Engineer: The binder covers an exposed strand edge of the target, along with nearby aromatic and charged side chains. That target is the 16S rRNA (guanine(966)-N(2))-methyltransferase RsmD from Spirochaetota.

Its sequence is: MKDGIKIIGGKYKGRVILVPETRLRPTISMVKEAVFDIIGDKISGSSVLDLFAGSGNYGIEALSRGAYLADFVDSNKKACRVIRQNLLNINEKGNVFSLDFRNFLRRWDFQYDYIFASPPYFLGFEDEILRYIYQYNRLKKGGTLFFQIYKKVDPDLSKFNILDCRRYGITKLYLLEIKL

The starting 68-residue minibinder is: MSDEKRLLKVHLTIEPDASDEVIDAAFRILKDMYGHPYVTEAELEAFDRALSGINGQGISYELEARDD

Predicted structure:
Amino acid sequence: MKDGIKIIGGKYKGRVILVPETRLRPTISMVKEAVFDIIGDKISGSSVLDLFAGSGNYGIEALSRGAYLADFVDSNKKACRVIRQNLLNINEKGNVFSLDFRNFLRRWDFQYDYIFASPPYFLGFEDEILRYIYQYNRLKKGGTLFFQIYKKVDPDLSKFNILDCRRYGITKLYLLEIKL
Amino acid sequence: MSDEKRLLKVHLTIEPDASDEVIDAAFRILKDMYGHPYVTEAELEAFDRALSGINGQGISYELEARDD
């Protein structure tokens, strides 16, 4: 089969998440650990969106740690099948949308406590992601967008407060909240 | 009709070939389900009927009511 990523905490700790071969990044476990250390106990009862979900790594970790719900979006059908298999393997439910992020964000009228967005590098989606999340009001007031992008991209953050920015190799992680 | 409520678990997949009309219907039903994390048997049946009406048109689903 292929390498996997471990669930780090919560009720499924130690279980292995299958990763589509083209979606495995060297720093992913390190970044995930940092993300959930920052969220801490606030994950319990929260609603989360795993945008560009890949294996469902972030959304599944959130569910393991007590998130109320997780929605998964990836335009790649093979990635979505992997997400479904991963959810089935841990006997957990989640909604999987094999849709383009613009189509999903424009049409799904719901707000999340946490949004995880890890767009594919070098496709230039970063400003559109931020614009769609802001324009369609998909992040709750006080919620956090964990925006994981290529280190050399400088997106238009004018509609967001920057809570933190961390670097992990070639990856830059912004912690963002909506400006009032 | 039973008033006993159980935890609603939903697994909804929307495929790229689903029409705009089907996607909008699926999203409306799902939003309503999010407002009802615990359901009676009658509510579960109503959600099942609603989703079955659009099943196979680029969506698939599973519903489960779970004790605790």

How do they fit together?

Analyst: The binder's first strand pairs with that edge, and its first helix lies across the aromatic patch. All structures and binding effects here are computed, not measured. Each binder mutant is compared with the best design so far, the template.

Engineer: What do Val10→Ala and Glu21→Val do?

Analyst: Predicted affinity is about the same, so the template stays. On the first strand, Val10 only grazes the target, while Ala10 makes a backbone hydrogen bond with target Gly94. Elsewhere, one hydrogen bond appears and a salt bridge disappears. Binder position 21, in the first helix, has no lasting contact either way.

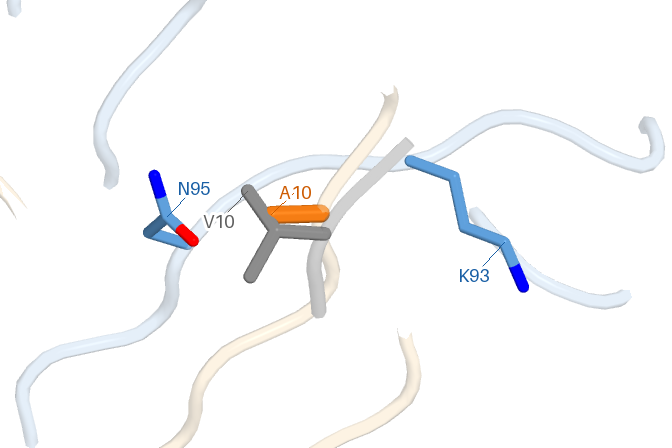
Val10→Ala near target Lys93 and Asn95, with the old side chain gray, the new one orange and target residues blue. In every panel, a dashed line is a polar contact in that particular model; some don't hold up in repeat predictions, and the text doesn't count them.

Engineer: And Glu64→Val with Arg66→Met, on the second strand?

Analyst: The pair is computed to be neutral and is not kept. Val64 gives up a salt bridge to target Lys93, and Met66 loses only glancing contacts. That bridge seems dispensable here.

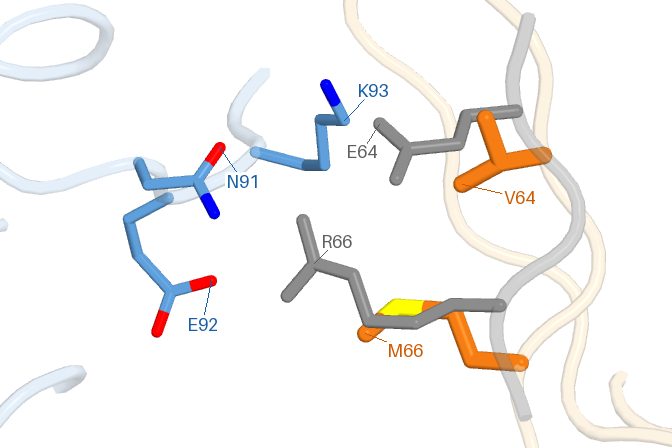
Glu64→Val and Arg66→Met beside target Asn91, Glu92 and Lys93.

Engineer: How about His11→Tyr with Glu64→Gln?

Analyst: Predicted affinity is lower. Tyr11 rests against target Arg84 and Lys93 as histidine does, but binder Leu12 loses its contacts with target Asn95, and Gln64 loses the salt bridge. Since the previous mutant tolerates losing that bridge, the larger ring may be disturbing the strand.

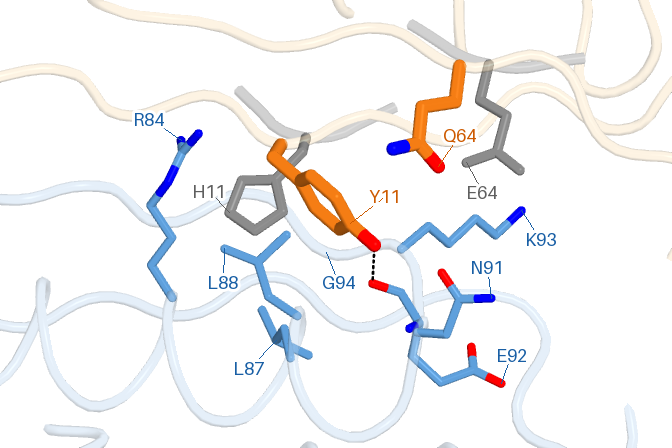
His11→Tyr and Glu64→Gln with target Arg84, Asn91 and Lys93.

Engineer: What about Asp24→Glu and Phe27→Tyr, in the first helix?

Analyst: They are computed to be strongly unfavorable. In the template, Asp24 pairs with target Arg107, and Phe27 nestles among target Phe97, Phe104, Arg107 and Trp108. Burying a hydroxyl there could be costly, but the mutant cannot be placed reliably, so the cause is uncertain.

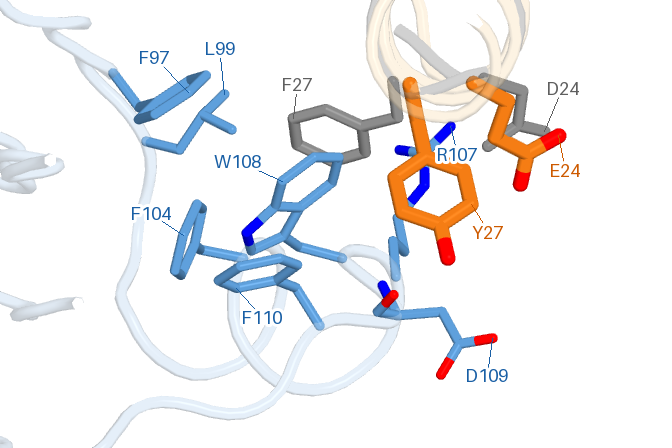
Asp24→Glu and Phe27→Tyr laid onto the template's pose, near target Phe97, Phe104, Arg107 and Trp108.

Engineer: What comes of His11→Asn with Gly53→Glu?

Analyst: Predicted affinity is higher, and this mutant becomes the template. Asn11 retains histidine's packing and adds hydrogen bonds to target Arg84 and the Gly94 backbone; a small amide can both donate and accept. Binder position 53, in the second helix, makes no stable contact, so Asn11 is the likelier contributor.

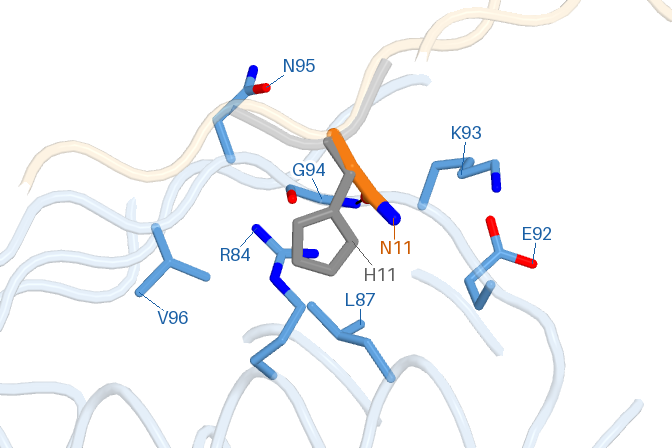
His11→Asn among target Arg84, Lys93 and Gly94.

Engineer: And Pro16→Ala with Phe27→Leu?

Analyst: This mutant has lower predicted affinity. In the loop after the first strand, Ala16 trades packing against target Lys77 and Ser98 for a backbone hydrogen bond to Ser98. Leu27 no longer reaches target Phe104, suggesting that it underfills the aromatic patch.

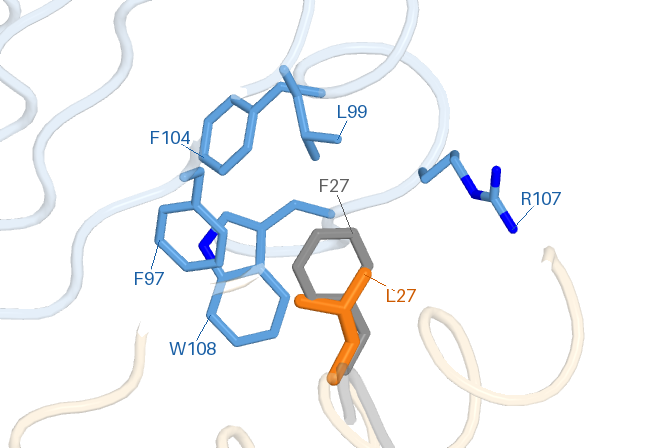
Phe27→Leu facing target Phe97, Phe104, Arg107 and Trp108.

Engineer: How do Leu12→Gln and Glu15→Asp fare?

Analyst: Predicted affinity is far lower, with no dependable bound arrangement. The template's Leu12 lies against target Asn95 and pairs its backbone with Val96, whereas the loop residue Glu15 only skims the target. A polar side chain at position 12 may unsettle the paired strand, though the substitutions are not separated.

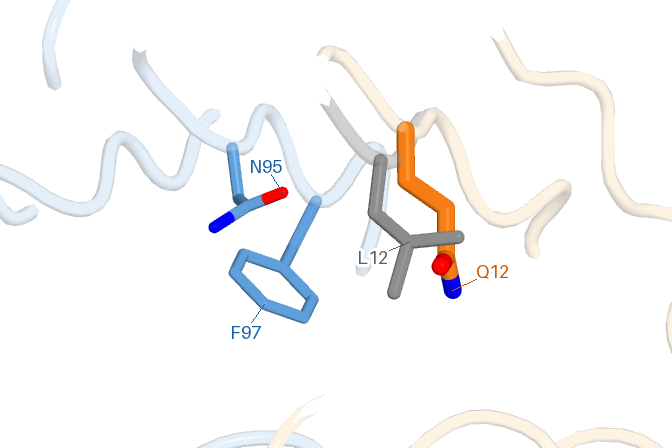
Leu12→Gln beside target Asn95 and Phe97.

Engineer: What about Asn11→Trp with Glu15→Met?

Analyst: The combination is computed to be unfavorable. Met15 gains packing against target Lys77 and Ser98, but Trp11 forfeits the hydrogen bonds to target Arg84 and Gly94 and makes only slight contact. The bulky ring appears a poor replacement for the amide.

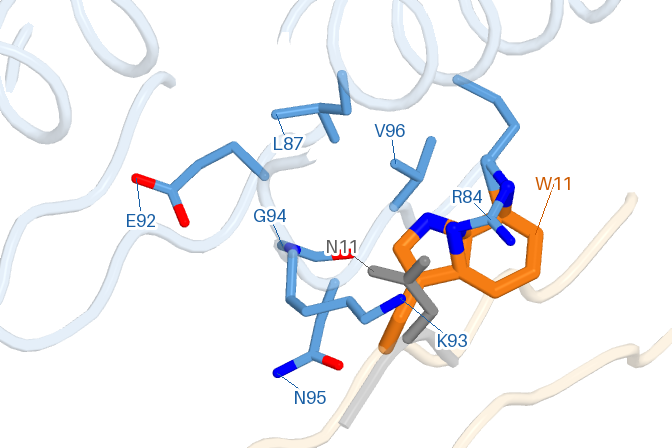
Asn11→Trp with target Arg84, Leu87, Lys93 and Gly94.

Engineer: And Thr13→Ser with Glu62→Asp?

Analyst: These are computed to be favorable, and both enter the template. On the first strand, Ser13 keeps the hydrogen bond to target Arg84 and now also packs against it. That arginine gains a salt bridge with binder Glu15 while releasing binder Asn11 and Leu12. On the second strand, Asp62 preserves the bridge to target Lys93. The rearrangement around the arginine may explain the gain, but neither substitution appears alone.

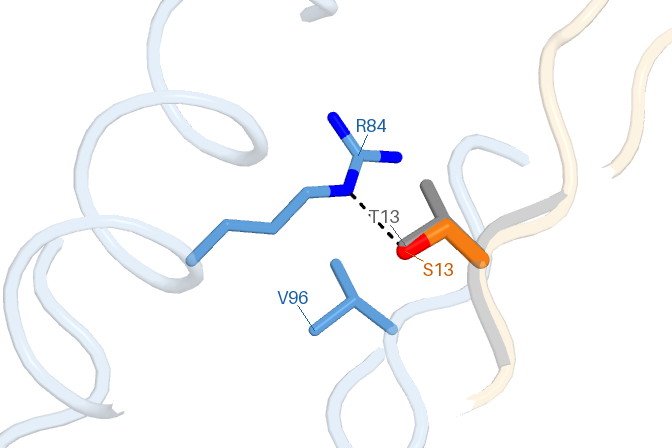
Thr13→Ser next to target Arg84 and Val96.

Engineer: What do Val10→Thr and Glu41→Asp do?

Analyst: They give higher predicted affinity and are carried forward. Threonine keeps valine's branched shape, which suits strands, and adds a hydroxyl. Thr10 hydrogen-bonds to target Asn95 and pairs its backbone with Gly94. Alanine makes that backbone bond too without a gain, so the Asn95 bond plausibly matters. Binder position 41, in the second helix, stays off the interface.

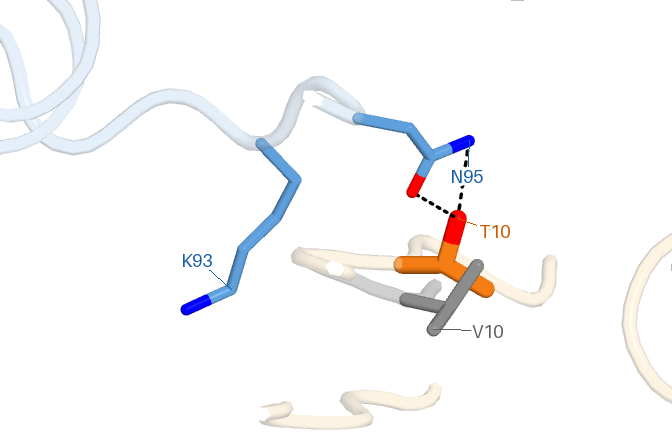
Val10→Thr near target Lys93 and Asn95.

Engineer: How about Pro16→Ala with Glu45→Ala?

Analyst: Predicted affinity is essentially unchanged, and the template stands. Ala16 again swaps packing for a backbone bond to target Ser98, and binder position 45, in the second helix, has no regular partner. This points toward Phe27→Leu as the trouble in the earlier pair, although the template differs.

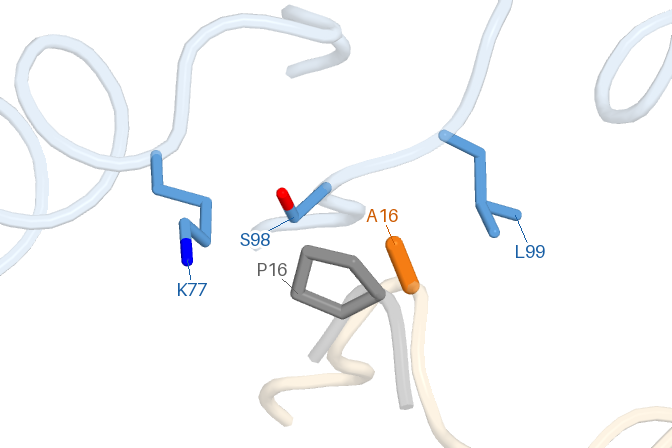
Pro16→Ala beside target Lys77, Ser98 and Leu99.

Engineer: And Thr10→Ser with Asn11→His?

Analyst: Predicted affinity is much lower. The binder shifts, both positions lose their hold on the target strand, and binder Ser13 parts from target Arg84. Serine favors strands less than threonine, which may contribute. Histidine sits at the interface in the starting design, so it is hard to blame alone.

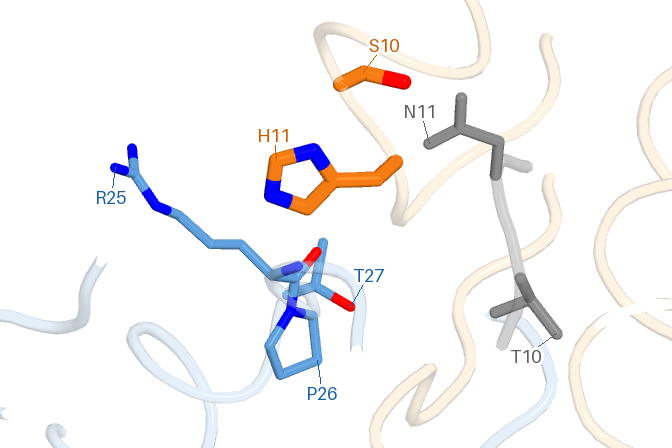
Thr10→Ser and Asn11→His, with the old binder laid onto the new pose near target Arg25, Pro26 and Thr27.

Engineer: What comes of Leu12→Ile with Lys31→Glu?

Analyst: The mutant is computed to be unfavorable. Ile12 retains the backbone bonds but loses packing against target Asn95. In the first helix, Glu31 still touches target Trp108, but puts a negative charge beside target Asp109, where lysine forms a salt bridge. Either change could be responsible.

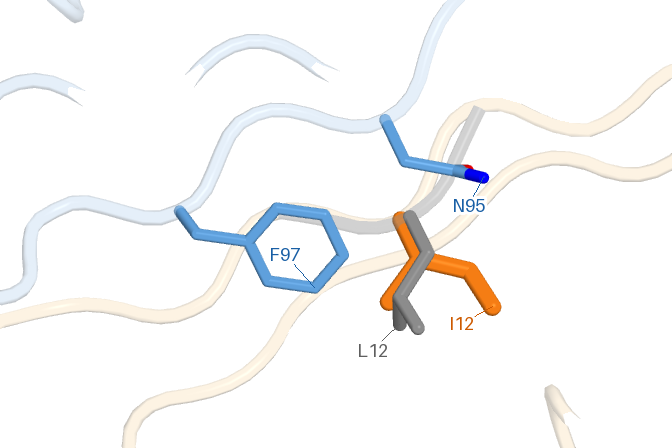
Leu12→Ile with target Asn95 and Phe97.

Engineer: How do Asn11→Leu and Arg66→His fare?

Analyst: Predicted affinity is far lower, and no trustworthy placement emerges. In this template, Asn11 bonds to the target's Gly94 backbone, which a leucine side chain cannot do. Binder Arg66, despite lying near the positive target Lys11, now bonds to the target's Asn91 backbone and pairs with Glu92. Losing those polar links is a possible cause.

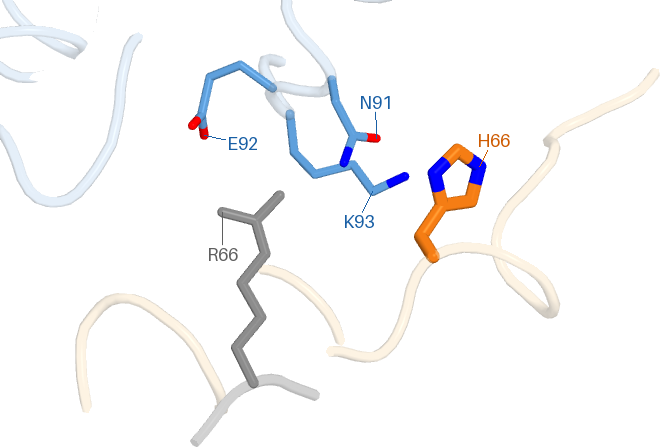
Arg66→His laid onto the template's pose, beside target Asn91, Glu92 and Lys93.

Engineer: What about Leu12→Phe with Leu30→Ala?

Analyst: Together they are computed to be strongly unfavorable. Phe12 keeps leucine's contacts and adds target Phe97, but Ala30, in the first helix, loses target Asn95 and Phe97, retaining only Trp108. The added ring apparently cannot make up for the shortened side chain, or may itself fit poorly.

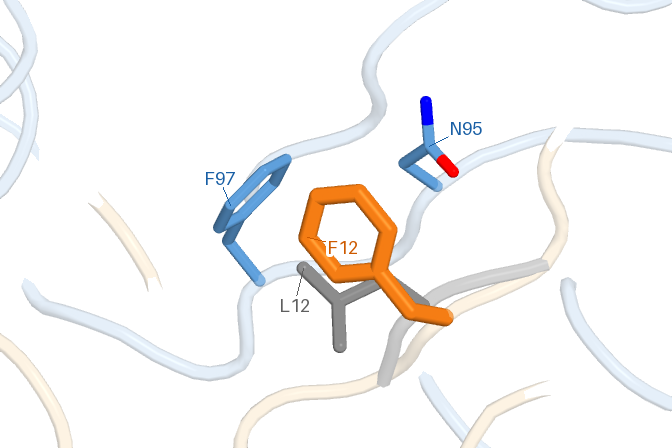
Leu12→Phe near target Asn95 and Phe97.

Engineer: Which design comes out best overall?

Analyst: The one carrying Val10→Thr, His11→Asn, Thr13→Ser, Glu41→Asp, Gly53→Glu and Glu62→Asp. Its predicted affinity is far higher than the starting design's, and its interface is modelled with confidence.

Its sequence is: MSDEKRLLKTNLSIEPDASDEVIDAAFRILKDMYGHPYVTDAELEAFDRALSEINGQGISYDLEARDD

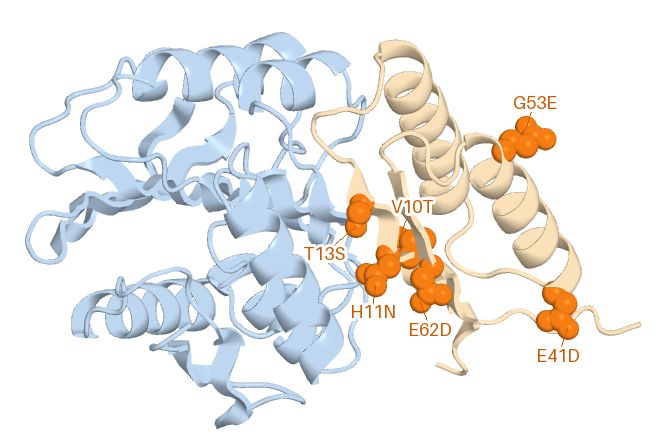
The final complex, with the target pale blue, the binder pale orange and side chains that differ from the start as orange spheres.

Engineer: So what does this target want from a binder?

Analyst: The substitutions come in pairs, so individual preferences are inferred. The predictions favor a strand paired with target Gly94, Val96 and Ser98, bearing small polar side chains: Thr10 for target Asn95, Asn11 for the Gly94 backbone, and Ser13, supported by Glu15, for target Arg84. Binder position 12 fares best as leucine.

On the helix, they favor Phe27 and Leu30 filling the aromatic patch, flanked by Asp24 and Lys31 opposite target Arg107 and Asp109. Binder Ile14, Asp20 and Tyr34 also carry contacts but are never varied.

The predictions argue against bulky or greasy side chains at binder position 11, added polarity at 12 or 27, smaller side chains at 27 or 30, and a negative charge facing target Asp109.